Designing a minibinder against a peptidoglycan deacetylase

The target is peptidoglycan-N-acetylglucosamine deacetylase from Actinomycetes.

Target sequence: MMVNLCFHGLGVCEREREPGEARYWMKEDVFLGVLDAVADRADVALSFDDGNRSDAEIALPALRERGLTATFFVLAGRLDDPASLDAADLRALRAEGMSIGSHGWSHIPWRGLTSADAKREFIDARSALEGASGAKISEAAFPLGRYDRSALRRLKAAGYRTVFTSDRFPARKSSWLQARYSVTADDTVESVSRIARGRPGLHEARNVLASAVKRVR

Starting binder sequence: GLDEYDDFVEETLRRLLAALRRHRERVAREGSERSRRAYGYAEILERVVERLLRGEEVPDFEAELVEEDDDVAVVRVNAPALAAEEERRRR

The two are predicted to dock like this:
Amino acid sequence: MMVNLCFHGLGVCEREREPGEARYWMKEDVFLGVLDAVADRADVALSFDDGNRSDAEIALPALRERGLTATFFVLAGRLDDPASLDAADLRALRAEGMSIGSHGWSHIPWRGLTSADAKREFIDARSALEGASGAKISEAAFPLGRYDRSALRRLKAAGYRTVFTSDRFPARKSSWLQARYSVTADDTVESVSRIARGRPGLHEARNVLASAVKRVR
Amino acid sequence: GLDEYDDFVEETLRRLLAALRRHRERVAREGSERSRRAYGYAEILERVVERLLRGEEVPDFEAELVEEDDDVAVVRVNAPALAAEEERRRR
């Protein structure tokens, strides 16, 4: 069983690009403490959503110093944003042994998509990220934690090897669809350590029910 | 299981279903008023889990964790379409 942790921005969120973004930004000292707390755990995986500049400036040096790796799920529509990762950053992440995944194009929910939006989010975004990074992209993560059966079927048909949610329960490493725990500004080293070492309880069972509903709708 | 579920999700749903069925059997044996109040929620949730394991949609389903401590969780379940269906089936 894996505990998949999901970070967003690190340090100070100087400007929210979306309402409530700052809530998902973790202070740098807490982030470093979390890395130290999970560094020995083979059953913990690390990921970052949105492709924030802090991925290159804070996450990459901290991971490298600790001999850790992670997957970075990047928005293709933000590659020209100075607050976000650019093509050179993606290549630098790759050169240091990190994985690049797709977070789509526009950070829209992957529920009820039109065919045109699905092509842009699943296919065009992957092509843009492959061009920018020089790497094959085989993993995706759902923006905003929303999805439906149609999105799952389209992502599988598009050849993604693994897709990640934010449904907050452990996952089997072999599963095509894997849940993640998103961390927030309110988390501490202790609270994340409890997530990483805790056994699934009633909160996780409730979250599994919610996930099952999303998967068949 | 379904292609949409991994082994953890399916296993968790099956364990929950087994627990709900044991609860229903206990309620039937005891016949207490306390047990009868819990009966409707457990029956609806059992039907929800059965549908999910079959890959079926569950319209109007909401489950909310209302209260939790070390030993007990209270979950509010709303599934009015399934509740109406269960009422018709009991005839």
């Amino acid at each position: 069983m894996m505990v998949n942790l999901c970070f967003h921005g690190l340090g100070v969120c100087e400007r929210e690009r979306e309402p409530g973004e700052a809530r998902y930004w973790m202070k740098e000292d807490v982030f470093l403490g979390v890395l130290d707390a999970v560094a020995d755990r083979a059953d913990v995986a690390l990921s970052f959503d949105d492709g924030n500049r802090s991925d290159a400036e804070i996450a990459l040096p901290a991971l490298r110093e600790r001999g850790l790796t992670a997957t970075f799920f990047v928005l293709a529509g933000r590659l020209d944003d100075p607050a976000s990762l650019d093509a050179a950053d993606l290549r630098a992440l790759r050169a240091e042994g990190m994985s690049i995944g797709s977070h789509g194009w526009s950070h829209i929910p992957w529920r009820g998509l039109t065919s045109a939006d699905a092509k842009r989010e699943f296919i065009d975004a992957r092509s843009a990220l492959e061009g920018a990074s020089g790497a094959k992209i085989s993993e995706a993560a759902f923006p905003l934690g929303r999805y439906d059966r149609s999105a799952l079927r389209r992502l599988k048909a598009a050849g993604y090897r693994t897709v990640f949610t934010s449904d907050r329960f452990p996952a089997r490493k072999s599963s095509w669809l894997q849940a993640r725990y998103s961390v927030t500004a309110d988390d501490t080293v202790e609270s994340v350590s409890r997530i990483a070492r805790g056994r699934p309880g009633l909160h996780e069972a409730r979250n599994v029910l919610a996930s099952a509903v999303k998967r068949v709708r | 299981g379904l292609d949409e579920y991994d082994d953890f999700v399916e296993e968790t749903l099956r364990r929950l279903l087994a627990a709900l069925r044991r609860h229903r059997e206990r309620v039937a044996r005891e016949g207490s008023e306390r047990s009868r109040r819990a009966y409707g929620y457990a029956e609806i949730l059992e039907r929800v889990v059965e549908r999910l394991l079959r890959g079926e949609e569950v319209p109007d389903f909401e489950a909310e964790l209302v209260e939790e401590d070390d030993d007990v969780a209270v979950v509010r379940v709303n599934a009015p379409a399934l509740a109406a269906e269960e009422e018709r089936r009991r005839r």

All structures and outcomes here are computed predictions, untested by experiment.

Trial 1. With L52F in helix 2 and A63E in strand 1, the binder is predicted to bind more weakly. In the starting design, L52 rests against the target's A212 and V213, and A63 makes a backbone hydrogen bond to the target's R206. The variant cannot be placed reliably. The larger ring may fit poorly, or the new charge may be unwelcome, but the two effects cannot be separated. The starting sequence remains the working design.

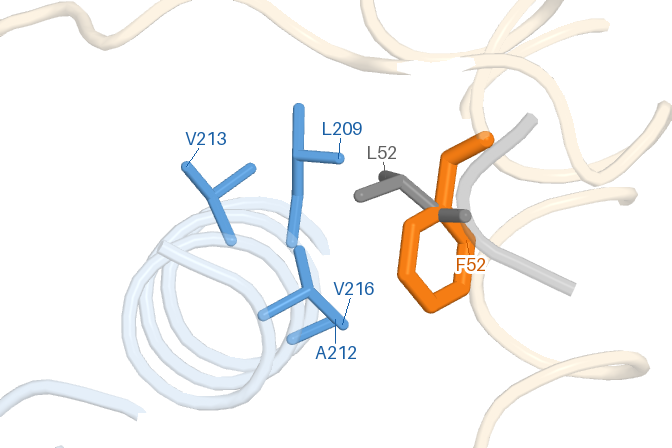
L52F beside target residues L209, A212, V213 and V216, with the old side chain gray, the new one orange and the target's residues blue. Only one of the repeated predictions is pictured each time, with dashes for its possible hydrogen bonds; only those that persist from model to model count as bonds in the text.

Trial 2. R76L, in strand 2, makes the modelled interaction stronger. Neither arginine nor leucine keeps up contact with the target here. Elsewhere, the binder's V58 now meets target V213 and its L65 meets target R206, while its F8 loses touch with target V208. The benefit is presumably indirect, perhaps a change in how the strands settle. R76L enters the working design.

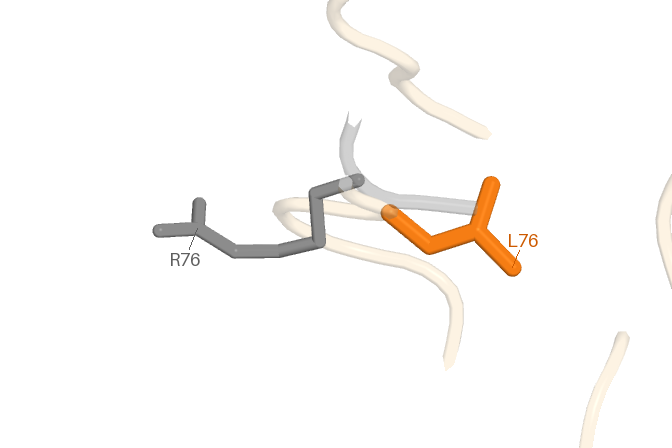
R76L on the binder, with no target residue near enough to show.

Trial 3. F8I and T12I, both in helix 1, are expected to give a stronger binder. Position 8 keeps the target's M1 and F169 and exchanges P200 for R172; position 12 keeps the target's V208 and gives up A205. The binder's N-terminal loop also rearranges: Y5 leaves target A212 and gains L152 and W176, and L2 picks up target R215 as E4 releases it. Branched nonpolar side chains may suit this largely hydrophobic patch, though neither substitution can be credited alone. Both are carried forward.

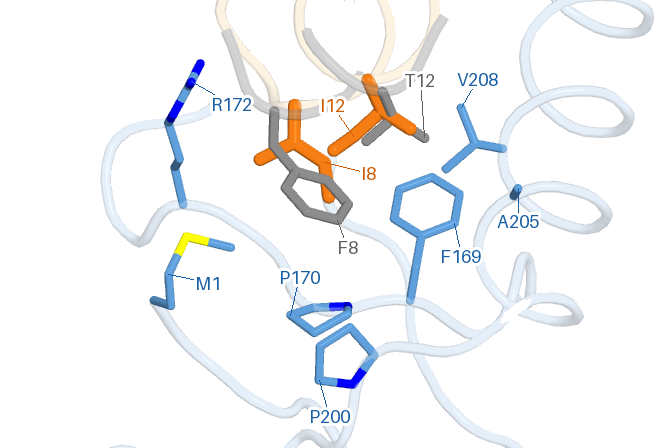
F8I and T12I among target residues including M1, F169, R172 and V208.

Trial 4. D3E, in the N-terminal loop, leaves predicted binding about the same. The side chain grows by a methylene and keeps its charge, and neither version has a lasting contact with the target. The working design keeps D3.

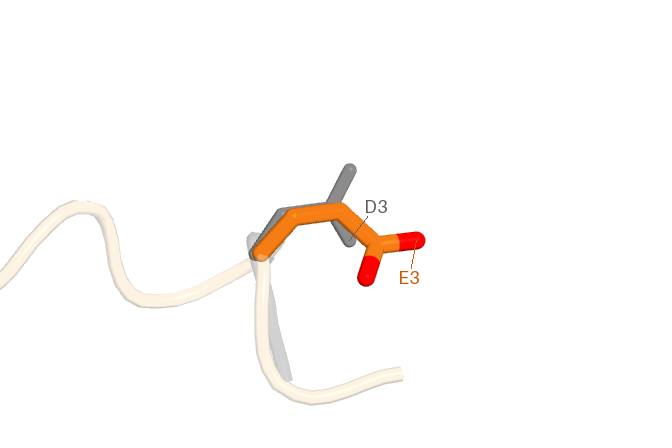
D3E, with no target residue within drawing range.

Trial 5. After E56I, in the loop following helix 2, the modelled interaction is essentially unchanged. Glutamate only grazes the target's V216, and isoleucine does likewise, so the position seems too peripheral to profit from a hydrophobic side chain. The substitution is not kept.

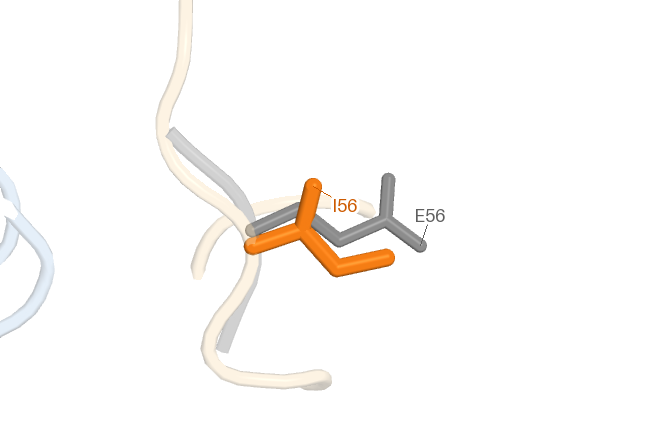
E56I, with no target residue close enough to appear.

Trial 6. Combining I12W in helix 1 with G55D after helix 2 gives a design predicted to bind much more weakly. Where I12 touches the target's V208, tryptophan also reaches F169, P170, P200 and E204. D55 replaces glycine's backbone hydrogen bond to target R149 with a salt bridge. The binder's Y5 even gains a backbone hydrogen bond to target W176, and its L65 packs against target L202. These richer contacts do not explain the loss; crowding by the indole or the loss of glycine's backbone freedom might. Both substitutions are dropped.

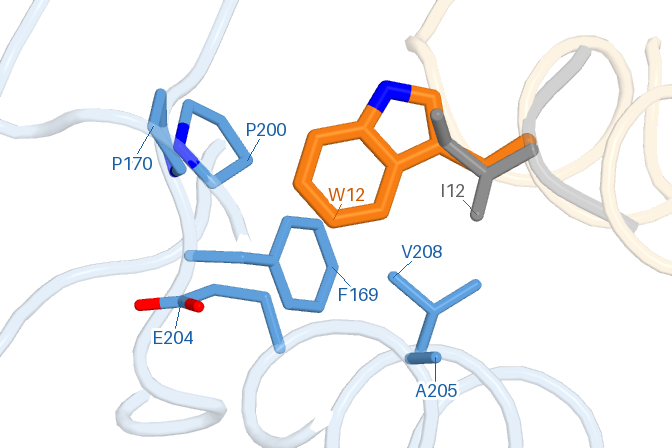
I12W with the target's F169, P170, P200, E204, A205 and V208.

Trial 7. V58L, in the loop leading to strand 1, is expected to make a weaker binder. Valine and leucine both just brush the target's V213, so the contacts offer no explanation. The loop may prefer a β-branched residue, and V58 stays.

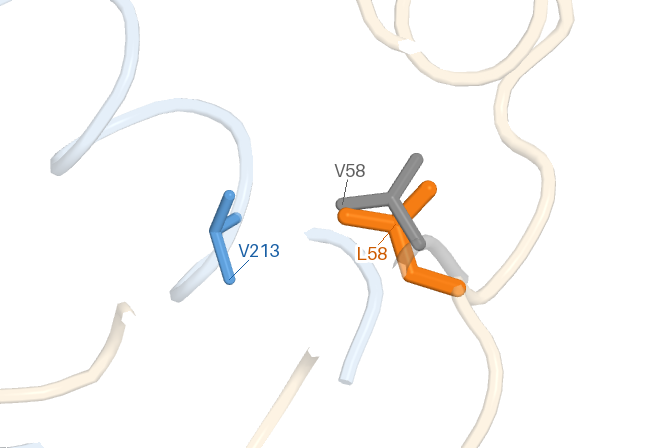
V58L next to the target's V213.

Trial 8. With D7L in the N-terminal loop and V66M in strand 1, the modelled interaction gets much weaker. D7 makes a salt bridge to the target's R215 and a backbone hydrogen bond to its R172, whereas V66 has no regular partner on the target. No dependable bound arrangement emerges for the variant. Losing a carboxylate near two arginines is the likelier cause, although V66M could contribute. Neither is adopted.

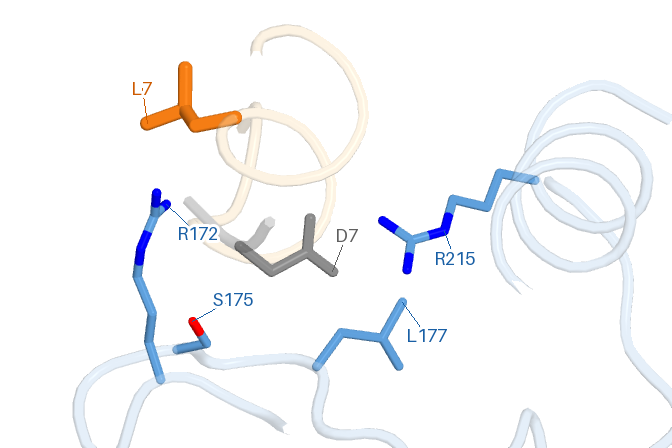
D7L, overlaid on the working design's pose, near target residues R172, S175, L177 and R215.

Trial 9. L65V, in strand 1, is predicted to bind about as tightly as the working design. Leucine skims the target's L202 and A205, while valine settles against A205. Either aliphatic side chain appears adequate, and L65 is retained.

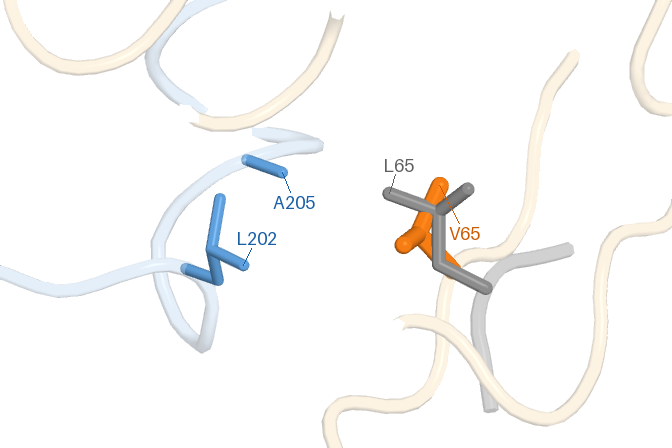
L65V opposite the target's L202 and A205.

Trial 10. L52S, in helix 2, is expected to produce a much weaker binder. Leucine covers the target's A212 and V213, and with serine the binding mode becomes uncertain. A small hydroxyl-bearing residue is probably a poor cover for that nonpolar surface. Together with trial 1, where phenylalanine comes with a second change, this suggests that both size and hydrophobicity matter. L52 stays.

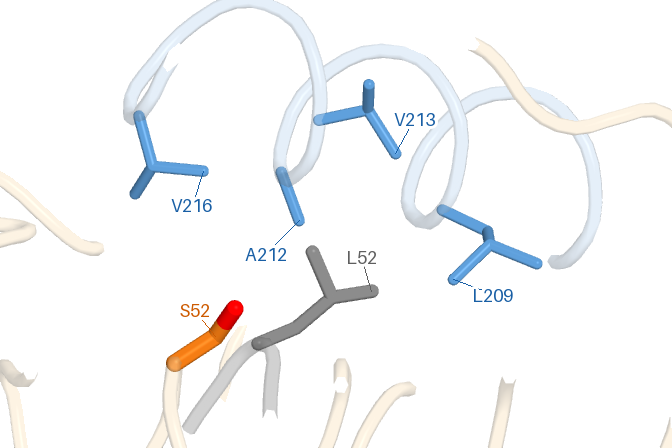
L52S facing target residues L209, A212, V213 and V216.

Trial 11. L16P in helix 1 and F61R in the loop before strand 1 make the modelled interaction far weaker. Both original residues lie against the target's L209, and F61 also reaches its V213. The variant has no well-defined position on the target. Proline can disrupt the helix, and arginine brings charge to a hydrophobic patch, so either could be responsible. Both are discarded.

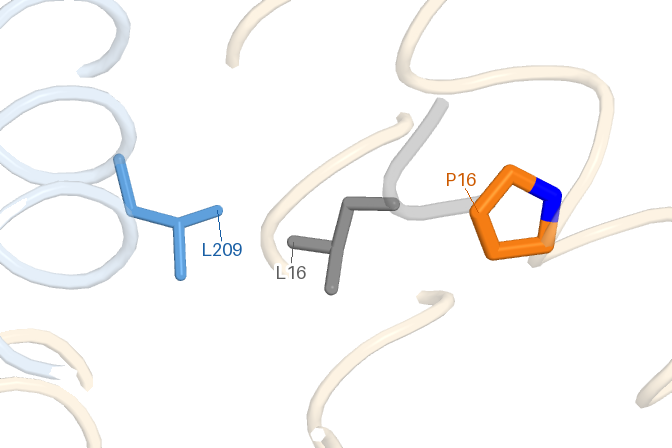
L16P, superimposed on the working design's pose, beside the target's L209.

Trial 12. A binder carrying Y5D in the N-terminal loop and L65V in strand 1 is predicted to bind much more weakly. Y5 nestles among the target's L152, W176, L177 and R215, while L65 only skims its L202 and A205. The variant's contacts cannot be assigned with confidence. Since L65V alone is neutral in trial 9, the loss points to Y5D, probably because a short, charged side chain cannot replace the ring's packing. The working design is unchanged.

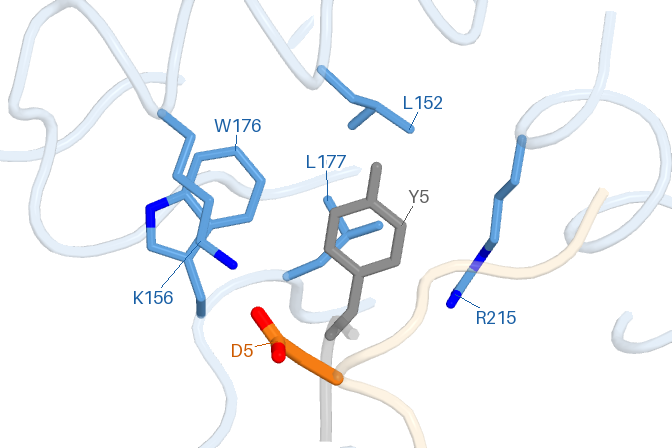
Y5D, laid over the working design's pose, with target residues L152, K156, W176, L177 and R215.

Trial 13. E57P, in the loop after helix 2, and L65I, in strand 1, make no clear difference to predicted binding. E57 lies against the target's R217, whereas proline only glances off its R149 and V216. I65 rests on target A205, and the binder's L45 gains contact with target L209. These shifts may be minor or may cancel, and neither substitution is kept.

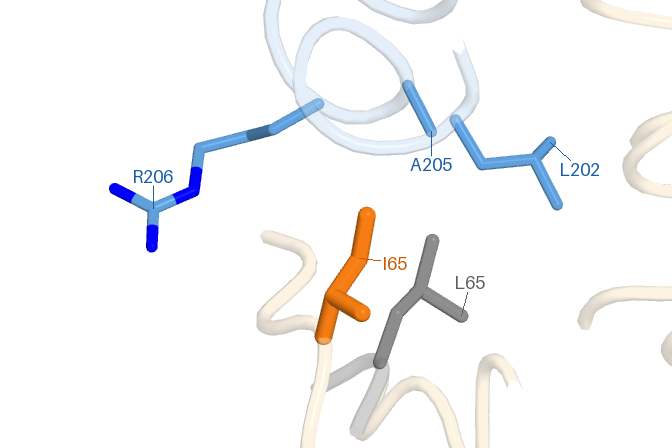
L65I near the target's L202, A205 and R206.

Trial 14. V9T and L16V, both in helix 1, are expected to yield a far weaker binder. V9 sits among the target's F169, V208 and R215, and L16 against its L209; the variant finds no convincing placement. Threonine puts a hydroxyl into a mostly nonpolar site, valine shortens the reach of position 16, and neither is a good helix former. The blame cannot be divided, and both original residues stay.

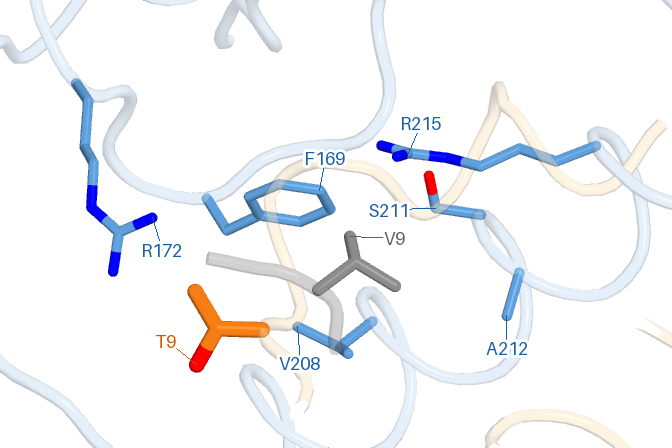
V9T, mapped onto the working design's pose, among target residues including F169, V208 and R215.

Trial 15. With the neighbouring loop substitutions E56L and E57M, the modelled interaction holds about level. Position 56 still only grazes the target's V216. Methionine trades glutamate's packing against target R217 for light contact with V216 and R217, and the binder's L16 gains target A205. Extra hydrophobicity here again seems to find little to bury. The working design keeps both glutamates.

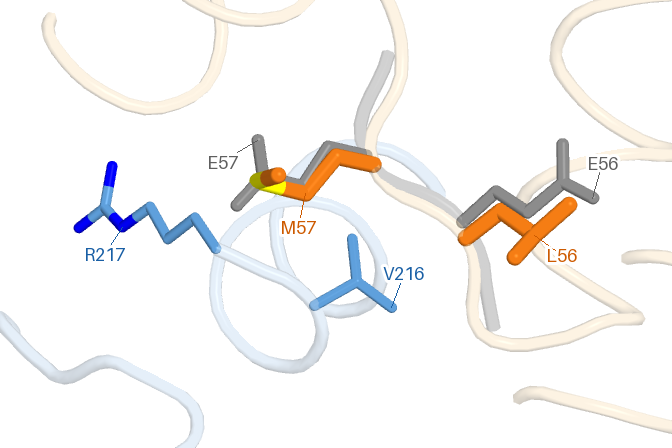
E56L and E57M alongside the target's V216 and R217.

Trial 16. L2F near the N-terminus and E67Q in strand 1 give a binder expected to be about equally strong. Phenylalanine keeps leucine's contact with the target's R215 and adds its A212 and V216. Glutamine packs against target L202, which glutamate scarcely reaches. The added contact brings no evident benefit, and the pair is not carried forward.

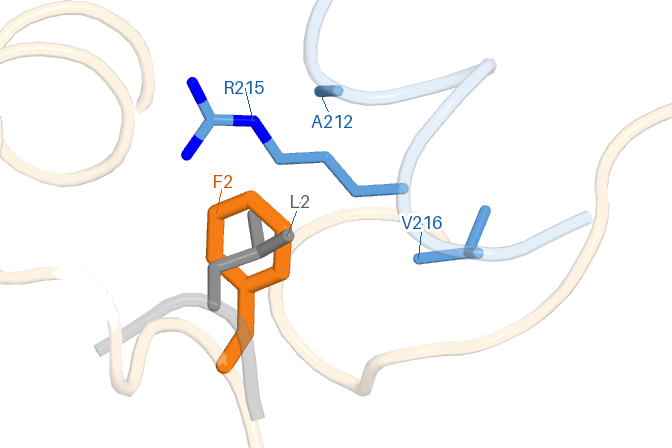
L2F with target residues A212, R215 and V216.

Trial 17. With A63I and E67L, both in strand 1, the design is predicted to bind much more tightly. I63 preserves alanine's backbone hydrogen bond to the target's R206. L67 packs against target L202, where glutamate makes only slight contact, and the binder's L16 gains target A205. A leucine pair is a plausible source of the gain, since polar glutamine reaches L202 in trial 16 without evident benefit. Isoleucine's preference for strands may also help, and neither substitution is tried alone. Both join the working design.

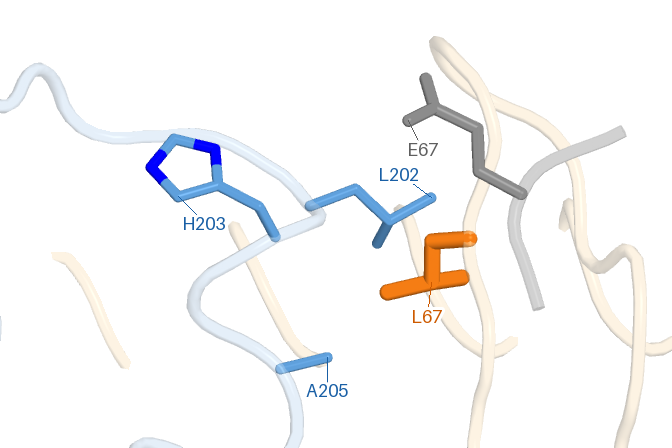
E67L beside the target's L202, H203 and A205.

The best design overall carries F8I, T12I, A63I, E67L and R76L. It is predicted to bind much more tightly than the starting design, and its interface is modelled with confidence.

Final binder sequence: GLDEYDDIVEEILRRLLAALRRHRERVAREGSERSRRAYGYAEILERVVERLLRGEEVPDFEIELVLEDDDVAVVLVNAPALAAEEERRRR

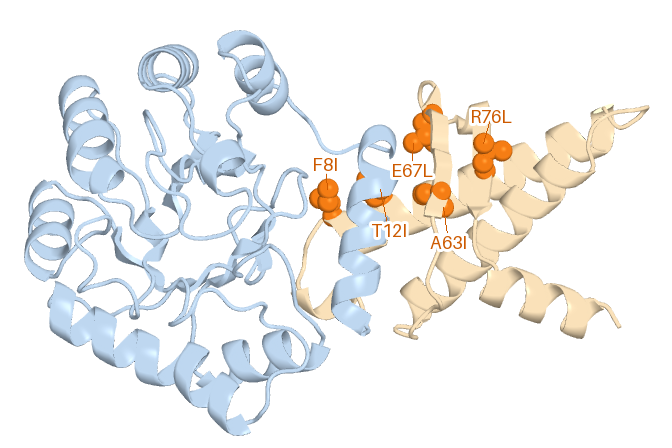
The whole final complex, with the target pale blue, the binder pale orange and the side chains that differ from the start as orange spheres.

The predictions favor a binder that covers the target's helical surface from L202 to V213 with hydrophobic side chains, mostly aliphatic and of moderate size. The binder's V9, I12, L13 and L16 supply these from helix 1, with I8 against the adjoining target residues F169 and P200. Binder L52 and F61 cover the region around target V213, and binder L67 meets target L202.

Around this core, the favored design has an aromatic residue at position 5 against the target's L152, W176 and L177. Acidic residues face the arginines: binder D7 pairs with target R215, and binder D6 and E11 with target R172. Binder G55 and I63 add backbone hydrogen bonds to target R149 and R206, respectively. Away from the interface, leucine is preferred to arginine at binder position 76.

The predictions argue most directly against a small polar residue at binder position 52, an acid at 5 and leucine at 58. Paired substitutions also caution against removing the acid at 7, adding polarity at 9 or 61, placing tryptophan at 12, putting proline or valine at 16, and replacing G55. The changes tried at binder positions 2, 3, 56, 57 and 65 matter little, and more contact alone does not mean tighter predicted binding.